Target, a CARD domain-containing protein from Caenogastropoda: MAGTGVWIRLLERHRARLTKDPDMNRVVPKLIKRGFFSNVEERQLASVPDASERTDLVLDKLSRDPDAFRGFCMTLEECAPHLLTELLFDRGGKNSFTF

Starting nanobody, numbered sequentially along its chain: EVQLVESGGGLVQAGGFLRLSCELRGSLGSIAVMAWFRQAPGKEREFVAGMDWRTGKTEFVKGRFTISRDNAKSTVYLQMSSLKPEDTAIYFCARSDLNLGSDSISILEYWGRGTQVTVSS

A model of the two together, with the target as the first chain:
């Protein structure tokens, strides 16, 4: 396991959880408004009808772009702090984040 | 050098209350989330309450338990009320640091040694 991309590993560990979480429907639009996506990328996301699949593509962007990941953390603090807690403690347990 | 020191645990009667303290030693500048977890014998460690450090927003599993902080004392608290025997566990203060500045990202976890809470019937 490579160590230089710690946020990449945490995103991968939590991918299934994040793509299924309804709070991401609120988080993703706010993240896009922060300006980390090009016009081409936004059009590509808009062409995907399934919200879970769109979130999946957003997570791919976060893995590639550390600035986008920084924006994601700030967005979570604003509107879904339980998800930030889950990622940062990297526990992954079945009942770790029963809020 | 970061160190979390819990205190305030002990034996308490059902229906009682207790305030746990977590003293934060070392640099505080990178804290993203402070949390309390607990672990009862034979069970997995579970989240109890948390606080986003930058915004002050709190999260908790039970309304009987709340997290707060005193910046002047560099201390985080868990206020526990209406305690039940099922709340008997070791309570851990936990800290997550997130460094988002500069050219790299780092994410670190720190845990206290825990403090025992025993609620008798």
């Amino acid at each position: 396991m490579a160590g230089t991309g710690v946020w990449i590993r945490l995103l991968e560990r939590h991918r299934a959880r994040l793509t299924k979480d309804p709070d991401m429907n609120r988080v993703v639009p706010k993240l896009i408004k922060r300006g980390f996506f090009s016009n081409v990328e936004e059009r590509q996301l808009a062409s995907v009808p399934d919200a879970s699949e769109r979130t999946d593509l957003v997570l791919d962007k976060l893995s590639r772009d550390p600035d986008a990941f920084r924006g994601f953390c700030m967005t979570l603090e604003e509107c879904a702090p339980h998800l930030l807690t889950e990622l940062l403690f990297d526990r992954g347990g079945k009942n770790s984040f029963t809020f | 050098e970061v160190q979390l020191v819990e205190s305030g645990g002990g034996l308490v009667q059902a229906g009682g209350f207790l305030r746990l303290s977590c003293e934060l030693r070392g640099s505080l500048g990178s804290i993203a989330v402070m949390a309390w977890f607990r672990q009862a014998p034979g069970k997995e460690r579970e989240f109890v309450a948390g606080m986003d450090w930058r915004t002050g927003k709190t999260e908790f599993v039970k309304g009987r338990f709340t997290i707060s902080r005193d910046n002047a004392k560099s201390t985080v608290y868990l206020q526990m009320s209406s305690l039940k025997p099922e709340d008997t566990a070791i309570y851990f203060c936990a800290r997550s640091d997130l460094n988002l500045g500069s050219d790299s990202i780092s994410i670190l976890e720190y845990w206290g040694r825990g403090t025992q809470v025993t609620v008798s019937s």

The site is mostly helical. Target W7, P66 and F69 meet I105 in the binder's CDR3, and target R70 meets binder L100. Target F89 sits against binder V33, A35, F37, A94 and S96, while CDR2 faces target E77 through H82.

All structures and effects here come from computation, not experiment. Each design is built on and compared with the reference, the best design so far, and all edits are to the binder.

Does S96Y reduce the binder's predicted affinity for the target? Yes, it reduces it greatly. The CDR3 serine lies against target L88 and F89. Tyrosine keeps both contacts and adds a hydrogen bond to the L88 backbone, so the contacts alone do not explain the loss. The ring may be too bulky here. The starting design remains the reference.

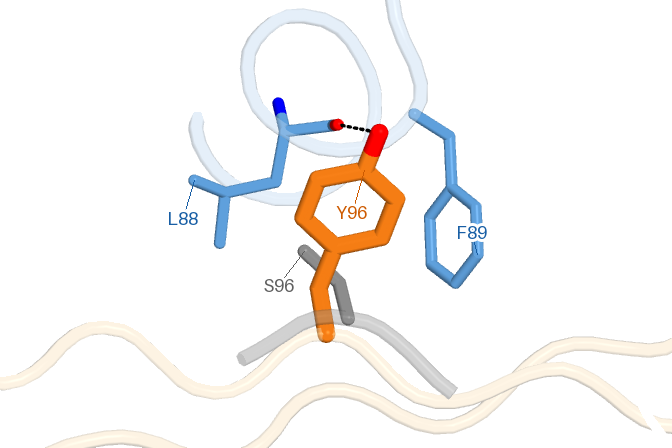
S96Y beside target L88 and F89, with the old side chain in gray, the new one in orange and target residues in blue. The close-ups each come from a single predicted structure, whose polar contacts are dashed; the text follows the consensus of the predictions, so the two can differ.

Is the binder predicted to bind better with G101E? Yes, better, and this becomes the reference. Glycine and glutamate alike only graze target R70 from CDR3. Elsewhere, binder F37 gains contact with target G92, and binder E109 hydrogen-bonds to the backbone of target D90, despite the like charges. The benefit may be indirect, perhaps from replacing a flexible glycine.

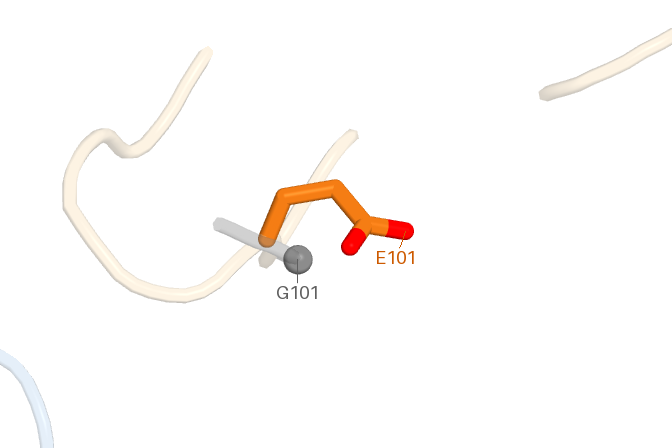
G101E, with no target residue near enough to be drawn.

Does S96G + L100K + S102D push the predicted affinity up or down? Down, by a long way, and the model cannot place the binder reliably. In the reference, binder L100 and S102 both make backbone hydrogen bonds to target R70, and L100 also rests against it. Lysine would bring a positive charge near that arginine, and glycine would remove the side chain facing target L88 and F89. No single edit can be blamed.

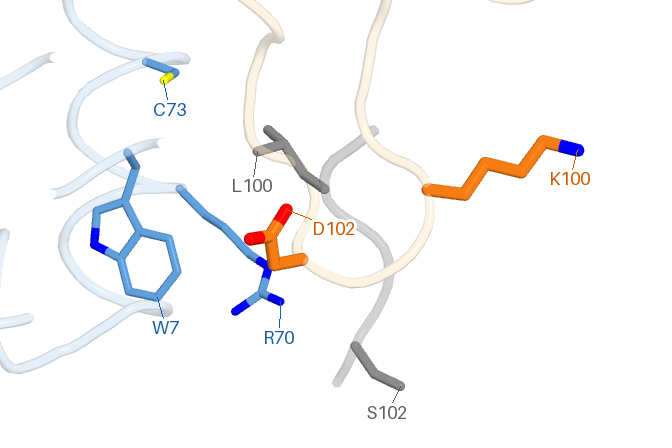
L100K and S102D overlaid on the reference pose, with target W7, R70 and C73.

Plainly, does L100M + I107F help or harm predicted binding? It harms it badly, leaving no dependable pose. Besides changing the residue against target R70, the pair replaces a CDR3 isoleucine nestled among target V6, W7, L10, F69 and L88. Phenylalanine is hydrophobic too, but its rigid ring may not fit there. This design cannot separate the two edits.

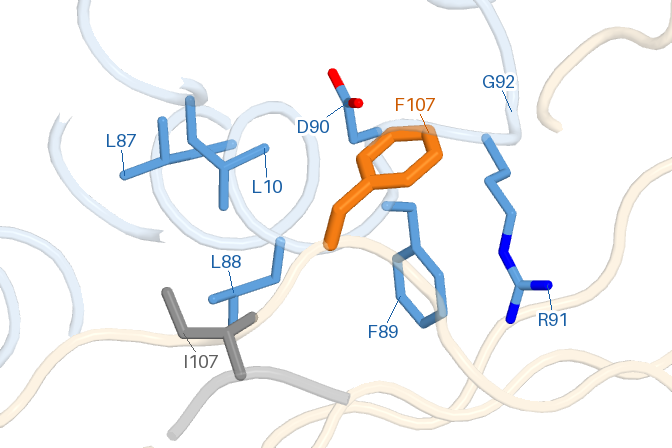
I107F overlaid on the reference pose, with target L10 and L87 through G92.

Does R54Y + E59Q tend to improve or spoil binding in the model? It spoils it severely, and the binder's position becomes uncertain. In the reference's CDR2, R54 forms a salt bridge with target E77, while E59 hydrogen-bonds to target T85 and the H82 backbone. Tyrosine cannot form that salt bridge, and glutamine keeps glutamate's shape without its charge. Either lost charge could matter.

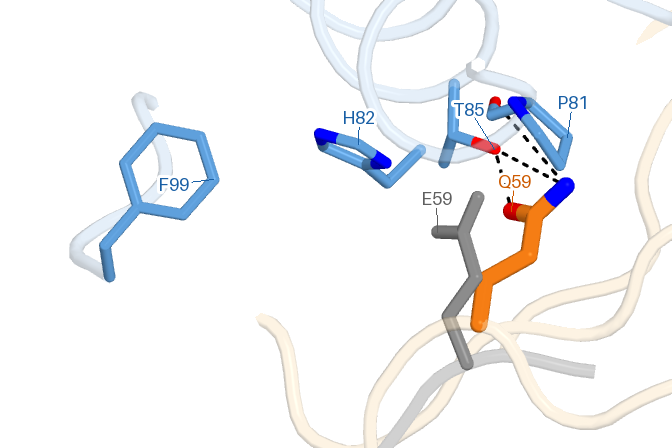
E59Q with target P81, H82, T85 and F99.

Does L100V reduce the expected affinity? Yes, sharply, and no trustworthy pose emerges. This single edit shows that position 100 is sensitive. Valine is shorter than leucine and branches next to the backbone, so it may fall short of target R70 or disturb the loop's backbone hydrogen bond to it.

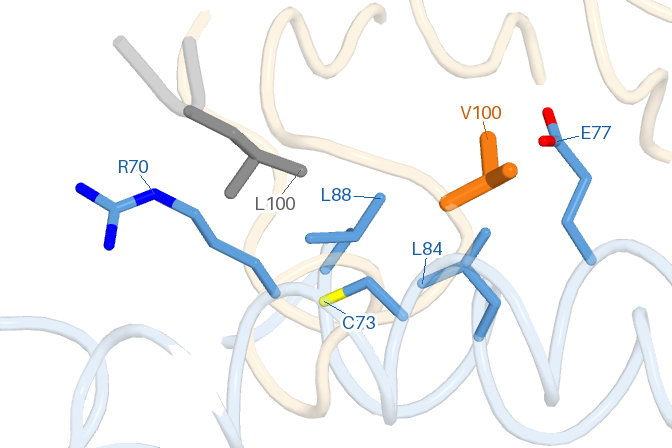
L100V overlaid on the reference pose, with target R70, C73, E77, L84 and L88.

Is the binder predicted to bind better with L100D? No, far worse, again without a settled pose. Aspartate could in principle pair with target R70, but it gives up the nonpolar surface that leucine lays against that residue. Together with the valine result, this suggests that reach and hydrophobic contact matter more here than opposite charge.

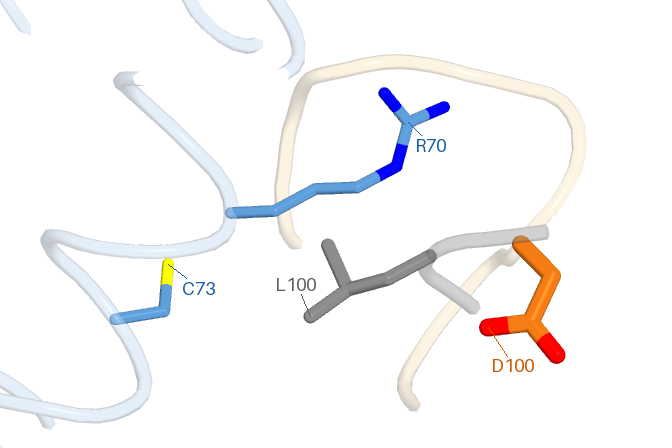
L100D overlaid on the reference pose, with target R70 and C73.

Which way does V33I + S96L + I105Y push the predicted affinity? Steeply down, with no reliable placement of the binder. All three edits enlarge side chains already touching the target. V33 in CDR1 meets target T85 and F89, S96 meets target L88 and F89, and I105 meets target W7, P66, F69 and R70. Crowding is plausible, though its source is unresolved.

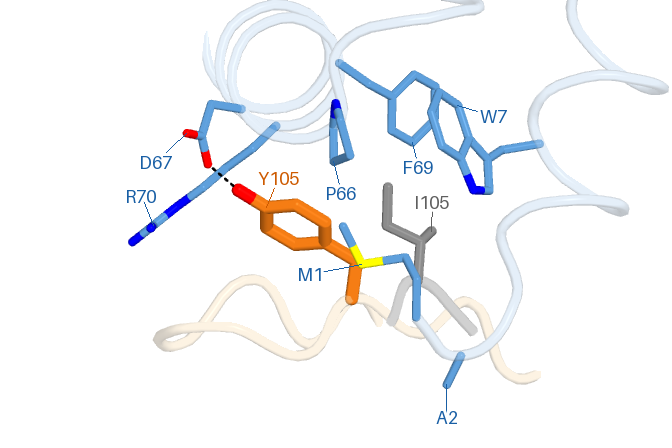
I105Y with target residues including W7, P66, F69 and R70.

Does D103T + I105V help or harm binding in the model? It harms it greatly. Threonine at CDR3 position 103 lies against target R70, which aspartate only brushed. Valine at 105, however, keeps just target F69, giving up W7, P66 and R70. The pose shifts, and binder V33 loses target T85. The thinner packing could explain the drop, but either edit might have caused it.

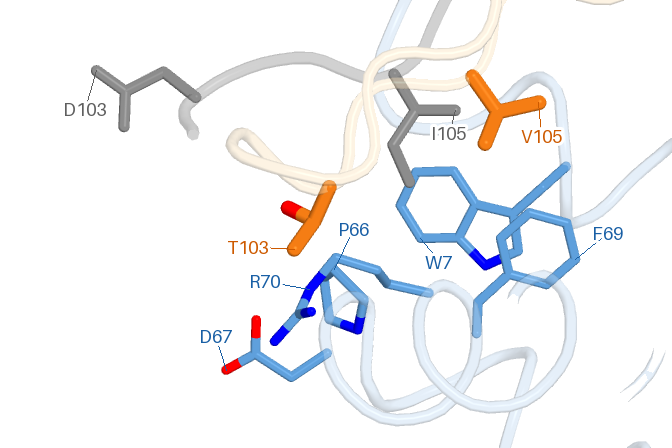
I105V and D103T with target W7, P66, D67, F69 and R70.

Would you expect D52T + L100M to improve or spoil binding? The prediction is that it improves it, making this the new reference. Threonine removes a CDR2 negative charge beside target E77, keeps contact with it and also reaches target P81. Methionine loses leucine's backbone hydrogen bond to target R70 but stretches across target P66, D67 and R70. The pose shifts, and binder T55 gains a hydrogen bond to the target E77 backbone, while some framework contacts with the target's tail disappear. Less repulsion and longer reach could both contribute. Since methionine is acceptable here, I107F becomes the likelier cause of the earlier L100M + I107F loss.

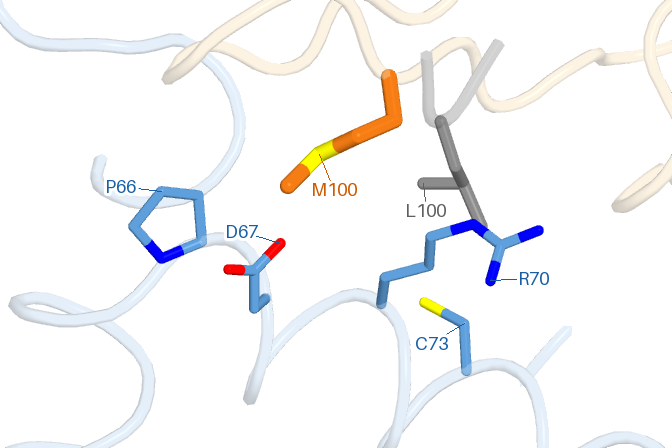
L100M with target P66, D67, R70 and C73.

Does R54K + M100L reduce the predicted affinity? Yes, it reduces it, and the reference stands. Lysine keeps the positive charge, yet a backbone hydrogen bond to target E77 replaces arginine's salt bridge and packing. Leucine touches target R70 but no longer P66 or D67. Both positions give something up, so the loss cannot be assigned to one.

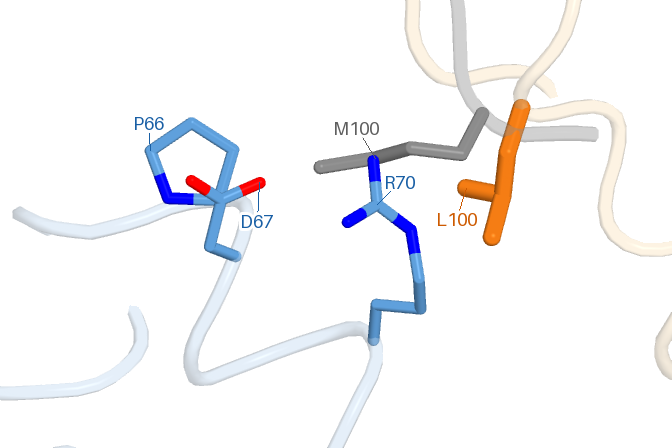
M100L with target P66, D67 and R70.

Is the binder predicted to bind better with A32E + D103E + S104G? No, about the same, and the edits are not kept. In CDR1, alanine hardly reaches the target. Glutamate forms a salt bridge with target R70 and touches L88, but also nears the like charge of target E77. Binder I31 loses target R70 and M74, while positions 103 and 104 stay at the fringe near target W7. Gains and losses may cancel.

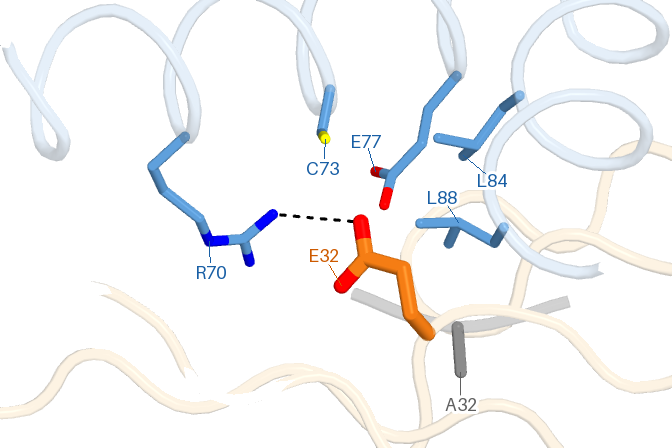
A32E with target R70, C73, E77, L84 and L88.

Does S96V + I105V push the modelled affinity up or down? Neither direction, it seems, so the reference is unchanged. Valine at 96 still lies against target L88 and F89, though serine's hydrogen bond to the L88 backbone is gone. Valine at 105 retains target W7, P66 and F69, unlike in D103T + I105V. Its fit evidently depends on the surrounding sequence and pose.

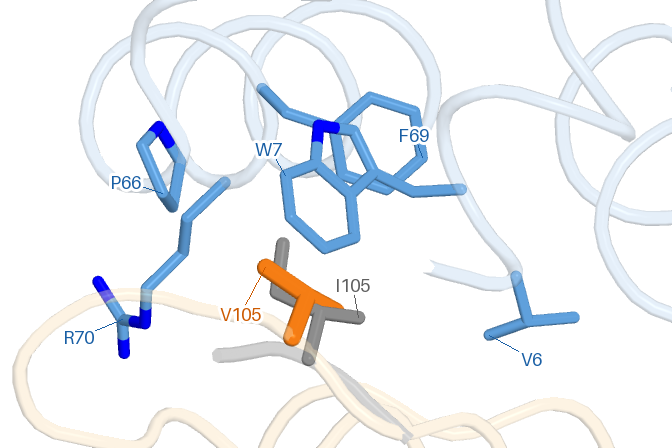
I105V with target V6, W7, P66, F69 and R70.

Does T55D + S96V + I105V help or harm predicted binding? It helps, and all three edits enter the reference. The valines touch the same target residues as in the previous design, so the comparison points to T55D, at least in their company. In CDR2, threonine hydrogen-bonds to the backbone of target E77. Aspartate bonds to E77 through its own backbone and brings a like charge close, which hardly explains a gain. The benefit may come from its neighbors: binder T52 now hydrogen-bonds to target E77 and touches L84, and binder V33 reaches target L88.

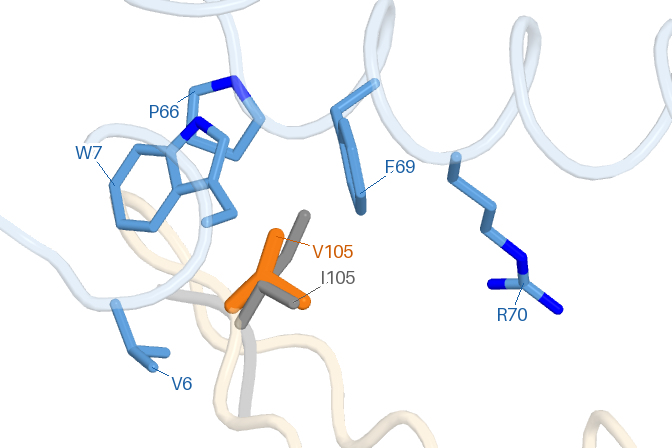
I105V in the design with T55D, beside target V6, W7, P66, F69 and R70.

Does S106A tend to improve or spoil the predicted binding? It seems to do neither, and serine stays. Both side chains only skim target V6 from CDR3, so the hydroxyl probably contributes little to the interface.

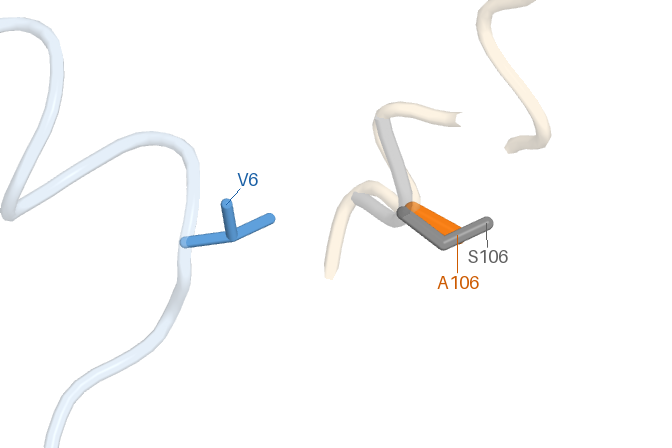
S106A with target V6.

Does M34F + V96L reduce the expected affinity? Yes, it reduces it greatly. Position 34 in CDR1 makes only glancing contact with the target before and after, and leucine at 96 still meets target L88 and F89. But the pose shifts, and binder T52 loses its hydrogen bond to target E77. Extra bulk at 96 would fit the S96Y result, although phenylalanine could also disturb the nanobody's own core.

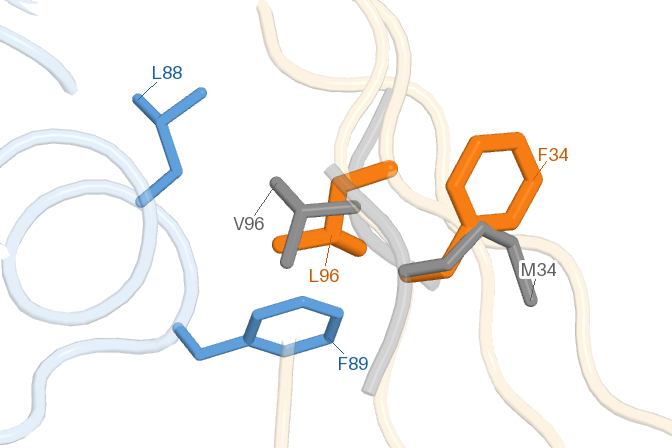
V96L and M34F with target L88 and F89.

The best design carries D52T + T55D + S96V + G101E + L100M + I105V. It is predicted to bind far better than the start, with a confidently modelled interface.

Final sequence: EVQLVESGGGLVQAGGFLRLSCELRGSLGSIAVMAWFRQAPGKEREFVAGMTWRDGKTEFVKGRFTISRDNAKSTVYLQMSSLKPEDTAIYFCARVDLNMESDSVSILEYWGRGTQVTVSS

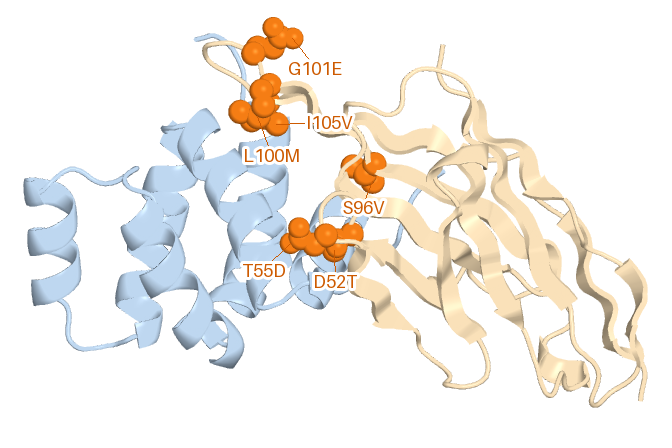
The final complex, with the target in pale blue, the binder in pale orange and side chains that differ from the start as orange spheres.

Against this target, the predictions favor compact side chains around its L88 and F89: valine at binder 33, alanine at 35 and 94, and serine or valine at 96, next to framework F37. The target's W7 and F69 patch suits modest aliphatic residues, with valine or isoleucine at binder 105 and isoleucine at 107. Binder 100 favors a long nonpolar side chain against target R70, with methionine also reaching P66 and D67. Glutamate is preferred to glycine at binder 101, despite little direct contact.

Around target E77, the favored CDR2 combines neutral T52, R54 for salt bridges to target E77 and E78, and D55, whose benefit appears indirect. Binder K57 bonds to the target backbone there, and binder E59 engages target T85 and R91.

The predictions argue against tyrosine at binder 96 and valine or aspartate at 100. On weaker evidence from combined edits, they also discourage leucine at 96, aromatic rings at 34, 105 or 107, and replacing R54 or E59.